The binder covers a surface made of a helix rich in alanine and arginine, a strand bearing a tryptophan, and neighboring loops with several acidic side chains. This surface belongs to the UPF0102 protein EXR58_03970 from a Chloroflexota bacterium.

Target sequence: MDRRRGLGAWGEDLAEKHLRAAGYTILERNVRSRYGEIDIVARDHGCIVFVEVRTRQSRAFTPEESVTTTKRRRVAALGARYMAERGLADAEWRGDMIAVEQDVHGALIRLEHYVSAIEEPSE

The binder is a 71-residue miniprotein that meets it with two helices.

Starting sequence: MLTEEEKRRILRNARRLERNARDQRELSLEDRRRRRGAPEEELEADERRDERLRRLVLEAAERLRARVRAQ

All structures and binding outcomes here are computer predictions, and none has been measured. Each trial mutates the best design so far and is compared with it.

Trial 1 changes asparagine 13 to isoleucine in the binder's first helix. The asparagine hydrogen-bonds to the backbone of target Ala89, Asp90 and Ala91. Does this weaken or strengthen the binder's grip?

Prediction: It weakens the modelled grip, so Asn13 stays. Isoleucine finds no steady partner, probably because a hydrocarbon side chain cannot supply the hydrogen bonds this loop accepts.

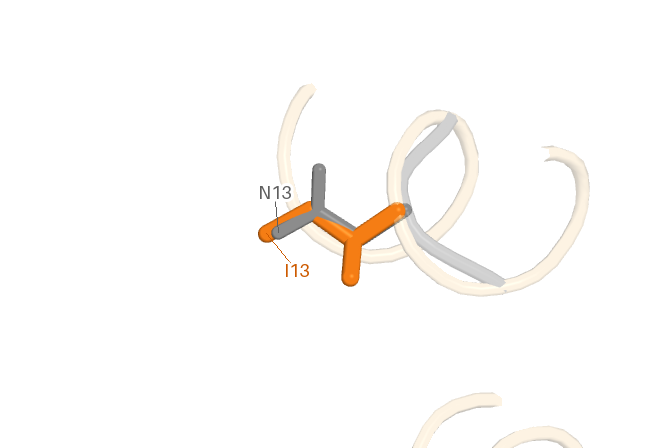
Asparagine 13 to isoleucine, with the old binder laid onto the new pose, the old side chain gray and the new orange; target residues, blue in other close-ups, are too distant to draw. Here and below, any dashes link polar atoms that lie close in one sampled model; only those that persist from model to model count as bonds in the text.

Trial 2 changes arginine 16 to methionine. This first-helix arginine rests against target Trp93, hydrogen-bonds to its backbone and forms a salt bridge with target Glu120. In which direction does the mutation push binding?

Prediction: Sharply downward, and Arg16 is retained. Methionine still lies against the tryptophan but makes neither polar contact, and binder Asn20 loses its hydrogen bond to target Glu120. Packing alone appears insufficient here.

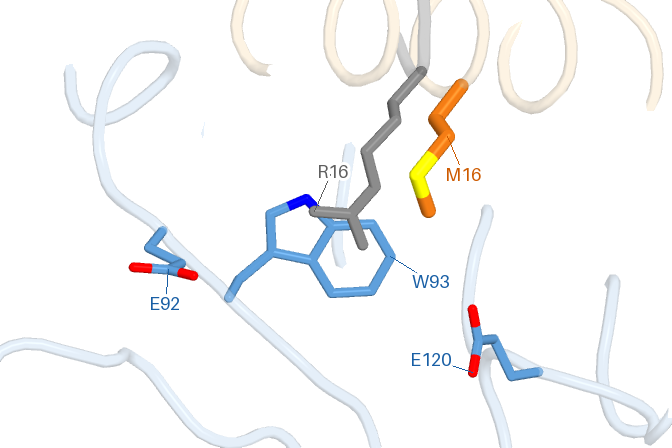
Arginine 16 to methionine, with target Glu92, Trp93 and Glu120.

Trial 3 changes leucine 56 to lysine in the second helix, where the leucine leans on target Glu85. Should I prioritize this mutation when choosing binders to make?

Prediction: No, deprioritize it; computed binding falls. Lysine forms no salt bridge with that glutamate and only grazes target Ala84. Lost packing may be responsible, including contacts that binder Arg16 and Leu17 made with target Trp93.

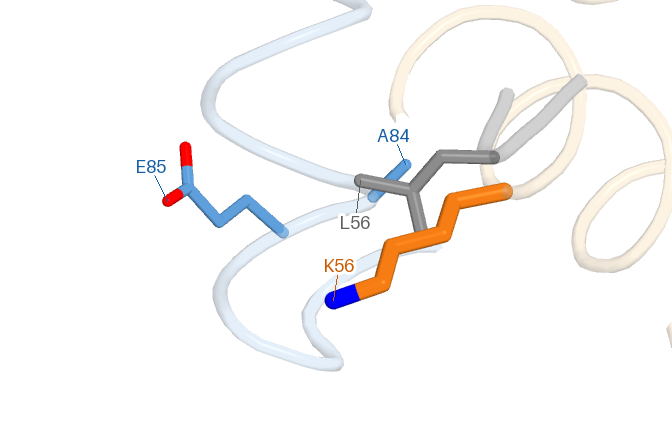
Leucine 56 to lysine, with target Ala84 and Glu85.

Trial 4 changes arginine 55 to serine, at a second-helix position with no lasting target contact. Would one anticipate poorer binding than with the best design so far?

Prediction: Yes, weaker binding is anticipated, so Arg55 stays. Serine has no steady partner either, and local contacts do not explain the decline. Binder Leu17 and Asn20 lose contacts, perhaps indirectly because serine supports a helix less well.

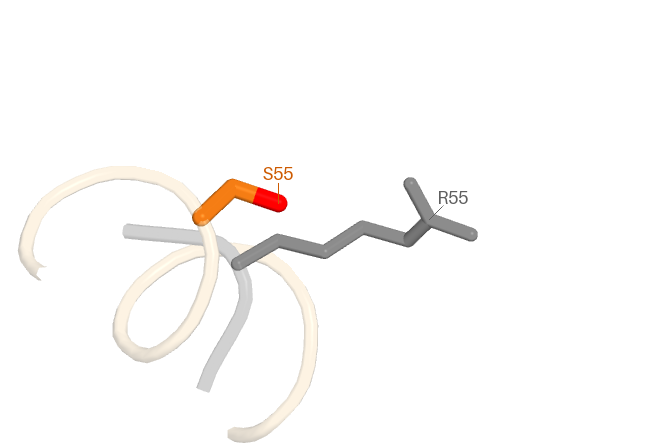
Arginine 55 to serine, with no target residue near enough to draw.

Trial 5 changes glutamine 24 to aspartate and leucine 56 to isoleucine. The first-helix glutamine brushes target Tyr35, Ala77 and Arg81, while the leucine meets target Glu85. Should this be considered a gain-of-binding variant?

Prediction: No, computed binding is about the same, and the pair is set aside. The aspartate hydrogen-bonds to target Tyr35 and pairs with target Arg81, while the isoleucine settles on target Ala84. Contacts lost at binder Arg9, Leu17 and Leu64 may offset these gains.

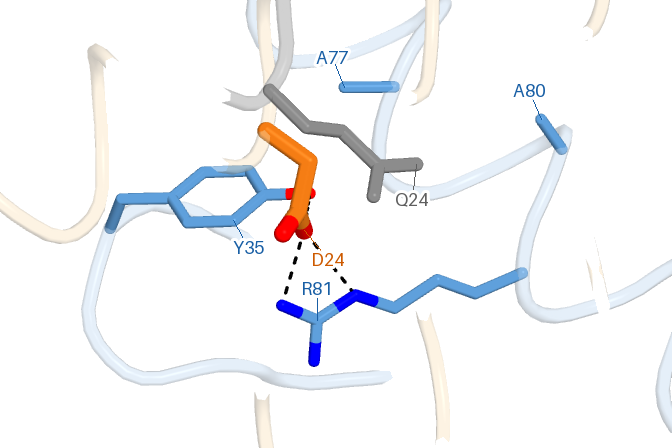
Glutamine 24 to aspartate, with target Tyr35, Ala77, Ala80 and Arg81.

Trial 6 changes asparagine 20 to arginine and aspartate 31 to lysine, both in the first helix. The asparagine sits against target Ala76, Ala77 and Ala80 and hydrogen-bonds to target Glu120; the aspartate pairs with target Arg34. Should I expect a boost in binding?

Prediction: No, expect a steep decline. The variant cannot be placed reliably on the target and is dropped. Arginine may crowd the alanines and lysine may repel target Arg34, but their effects cannot be separated.

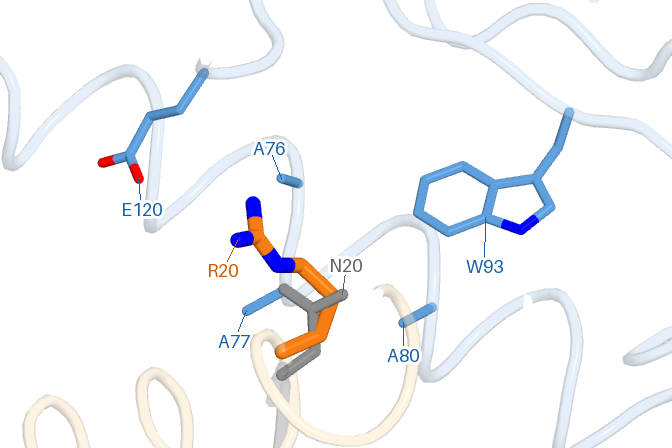
Asparagine 20 to arginine, with target Ala76, Ala77, Ala80, Trp93 and Glu120.

Trial 7 changes glutamate 26 to aspartate, shortening a first-helix side chain that forms a salt bridge with target Arg73. Could you advise me whether this weakens or strengthens the grip?

Prediction: It strengthens the modelled grip, and Asp26 is carried forward. It only skims target Arg73, while binder Asp31 and Asp50 gain contacts with target Tyr35. The shorter acid may let the binder settle differently, though its own contacts do not explain the gain.

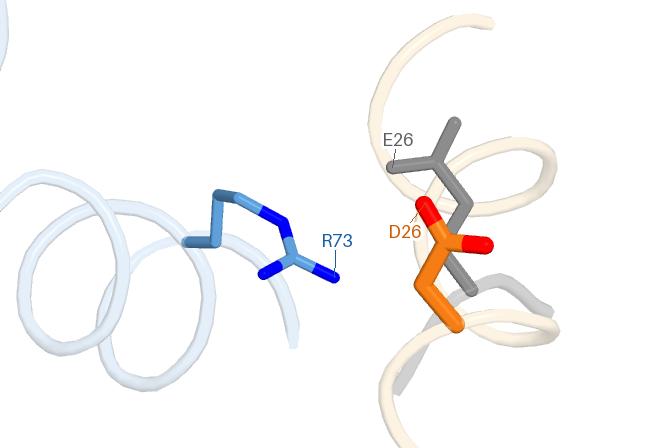
Glutamate 26 to aspartate, with target Arg73.

Trial 8 changes asparagine 13 to leucine and asparagine 20 to leucine. The former bonds to the backbone of target Ala89 and Ala91 and touches target Trp93; the latter covers target Ala76, Ala77 and Ala80. In which direction does the pair push binding?

Prediction: Far downward, with no dependable bound arrangement, so both asparagines stay. Lost hydrogen bonding at binder position 13 would fit trial 1, but either mutation could contribute.

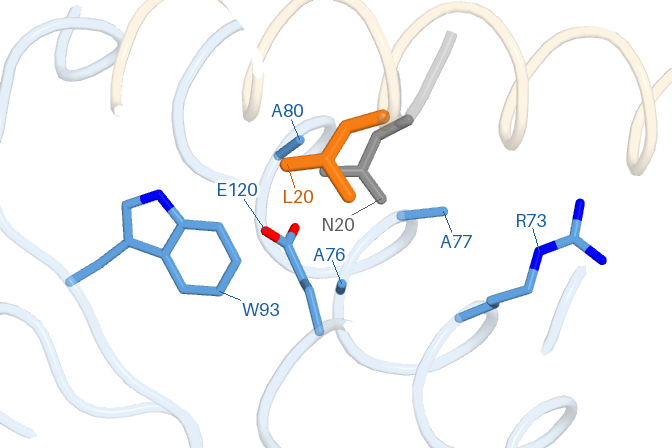
Asparagine 20 to leucine, with target residues including Ala76, Ala77 and Ala80.

Trial 9 changes aspartate 26 to glutamine. The aspartate has only glancing contact with target Arg73. Should I prioritize this mutation?

Prediction: No, deprioritize it; computed binding falls greatly. Glutamine makes no steady contact, although binder Asp23 now pairs with target Arg73. Both acids fare better here than the neutral amide, suggesting that negative charge helps even without a persistent salt bridge.

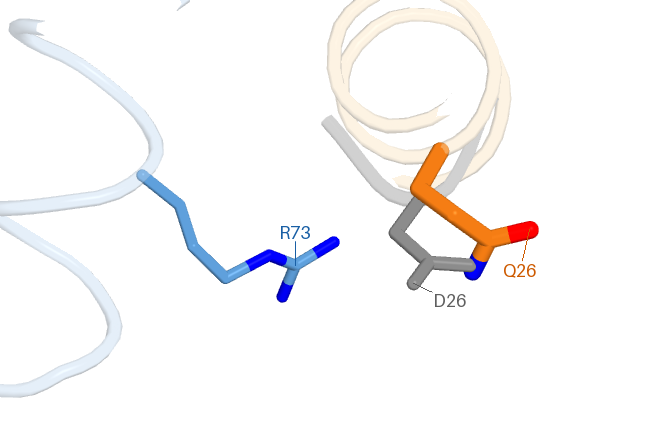
Aspartate 26 to glutamine, with target Arg73.

Trial 10 changes glutamine 24 to aspartate on its own. The glutamine lightly touches target Tyr35 and Arg81. Would one anticipate this variant binding less well than the best design so far?

Prediction: No, one would anticipate better binding, and Asp24 is kept. It rests against target Tyr35, hydrogen-bonds to it and forms a salt bridge with target Arg81, which plausibly explains the gain. Trial 5 also had Ile56 and Glu26 in the binder, and either might have masked the benefit.

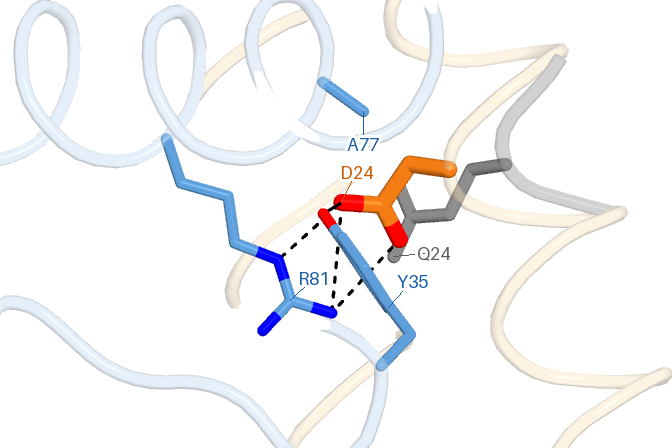
Glutamine 24 to aspartate, with target Tyr35, Ala77 and Arg81.

Trial 11 changes isoleucine 10 to phenylalanine and leucine 53 to lysine. The first-helix isoleucine has no steady target partner; the second-helix leucine lies against target Arg81 and Glu85. Should this count as a gain-of-binding variant?

Prediction: Yes, it is expected to gain binding, and both mutations are carried forward. Phenylalanine reaches target Asp90. Lysine stays against target Arg81 despite their like charges and adds a salt bridge to target Glu85. Either the added packing or the charge pair could be responsible.

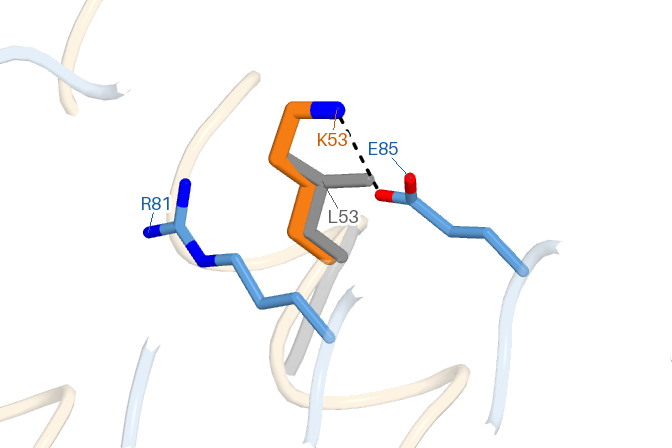
Leucine 53 to lysine, with target Arg81 and Glu85.

Trial 12 changes aspartate 23 to proline within the first helix, where the aspartate just reaches target Arg73. Should I expect this to boost binding?

Prediction: No, expect a decline, so Asp23 stays. Proline meets target Tyr35, but binder Asn20 loses its packing against target Ala77 and Ala80. Lacking a backbone amide hydrogen, proline probably distorts the helix.

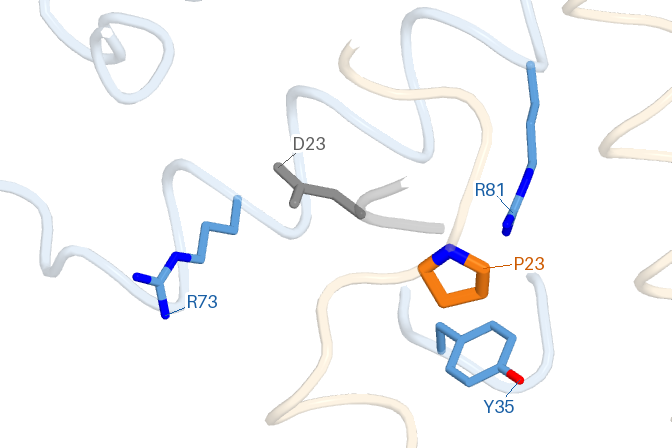
Aspartate 23 to proline, with target Tyr35, Arg73 and Arg81.

Trial 13 changes phenylalanine 10 to leucine and aspartate 23 to glycine. The phenylalanine rests on target Asp90, and the aspartate grazes target Arg73. Does the pair weaken or strengthen the grip?

Prediction: Neither; the modelled grip is essentially unchanged, and the pair is not adopted. Leucine preserves the contact with target Asp90, while glycine has no steady partner. Neither the ring nor this acid seems essential, although opposing effects could cancel.

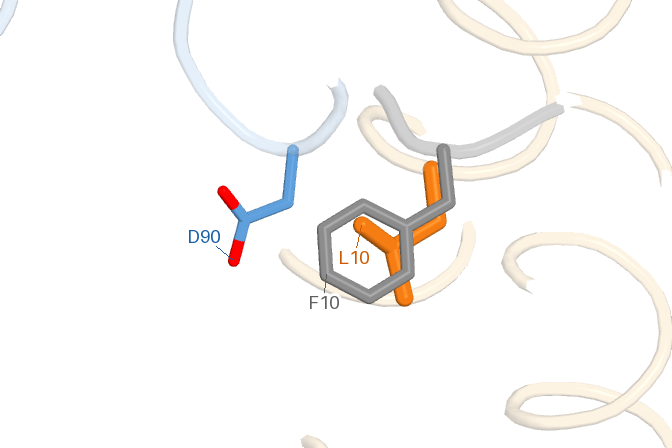
Phenylalanine 10 to leucine, with target Asp90.

Trial 14 changes glutamate 30 to aspartate. This first-helix glutamate forms a salt bridge with target Arg73. In which direction does shortening it push binding?

Prediction: Nowhere; computed binding stays about level, and Glu30 remains. Aspartate loses the bridge, suggesting that it contributes little, as is common when water competes for surface charges.

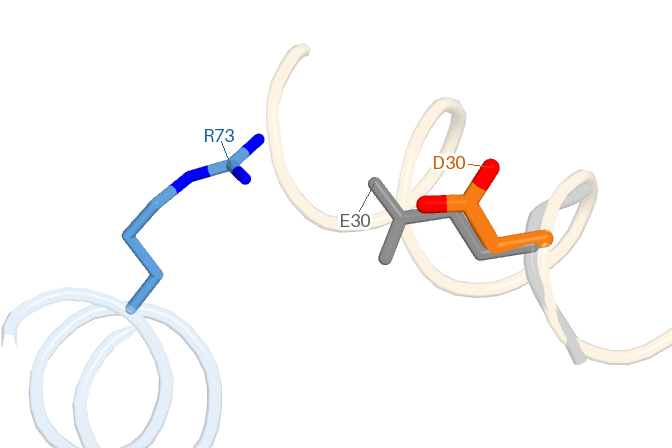
Glutamate 30 to aspartate, with target Arg73.

Trial 15 changes arginine 12 to tyrosine in the first helix and arginine 67 to asparagine in the second. The arginines pair with target Glu92 and Asp90, respectively. Should I prioritize making this binder?

Prediction: No, deprioritize it; expected binding falls. Neither replacement holds a target contact. Removing two positive charges beside an acidic loop is the likely cause, though the share of each is unknown.

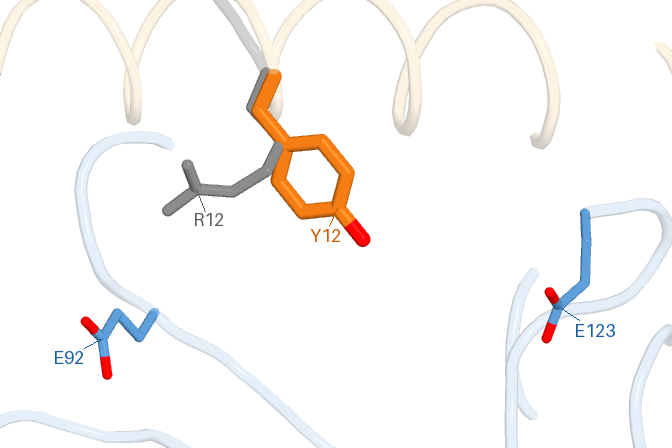
Arginine 12 to tyrosine, with target Glu92 and Glu123.

Trial 16 changes arginine 35 to glutamine and aspartate 46 to glutamine. The first-helix arginine sits near the like charge of target Arg34, with which the second-helix aspartate forms a salt bridge. Would one anticipate weaker binding?

Prediction: No, comparable binding is anticipated, and neither mutation is kept. Binder Gln35 brushes target Arg34, while binder Gln46 lies against it and makes a hydrogen bond. Relief of repulsion may balance the lost bridge.

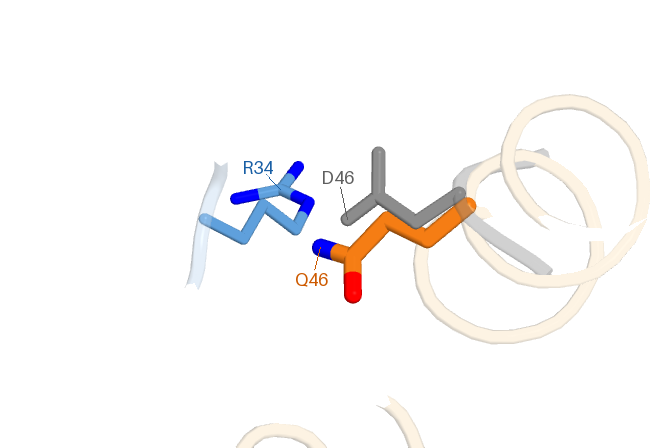
Aspartate 46 to glutamine, with target Arg34.

Trial 17 changes arginine 49 to asparagine. This second-helix arginine also places a positive charge near target Arg34. Should the mutation be considered a gain in binding?

Prediction: No, its computed effect is neutral, so Arg49 stays. Asparagine makes no lasting contact. The repulsion may be mild, or its removal may be offset by contacts lost at binder Arg19 and Asn20.

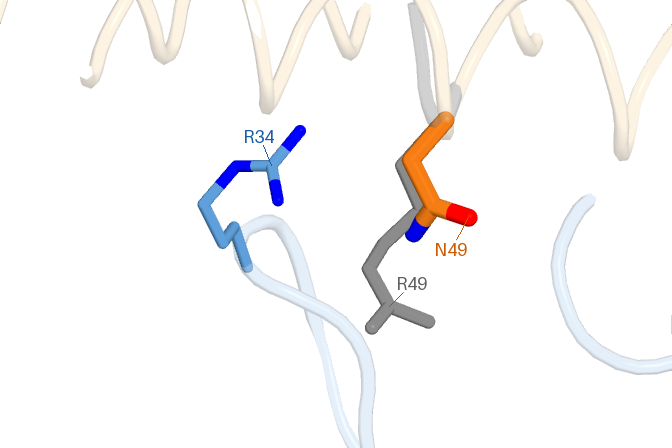
Arginine 49 to asparagine, with target Arg34.

The best design overall comes from trial 11 and is predicted to bind far better than the start. It combines isoleucine 10 to phenylalanine, glutamine 24 to aspartate, glutamate 26 to aspartate and leucine 53 to lysine, and its interface is modelled with confidence.

Final sequence: MLTEEEKRRFLRNARRLERNARDDRDLSLEDRRRRRGAPEEELEADERRDERKRRLVLEAAERLRARVRAQ

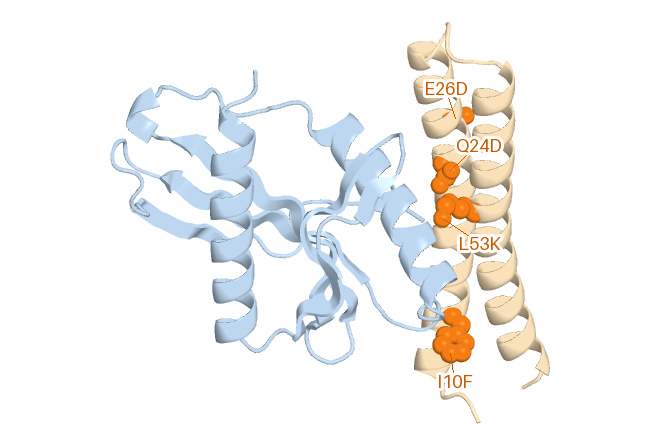
The final complex, with the target pale blue, the binder pale orange and side chains that differ from the start as orange spheres.

The predictions favor a binder whose first helix offers specific polar contacts: Asn13 for the backbone of target Ala89 and Ala91, and Arg16 for target Trp93 and Glu120. They also favor short acids facing the target's basic helix, with binder Asp24 joining target Tyr35 and Arg81, and binder Asp26 near target Arg73. In the model, binder Leu17, Val57 and Ala60 cover the target's alanines, although none was varied.

Evidence from paired mutations is less specific. It supports keeping the binder's compact Asn20, its Asp31 beside target Arg34, and its Arg12 and Arg67 along the acidic loop. It also favors a sizeable hydrophobic residue at binder position 10 together with Lys53.

The predictions argue against hydrophobic replacements at binder positions 13 and 16, proline at 23, glutamine at 26, serine at 55 and lysine at 56. Shortening binder Glu30 or removing like charges near target Arg34 makes little computed difference in the variants tried, so charges that sit close together in a model do not all deserve equal attention.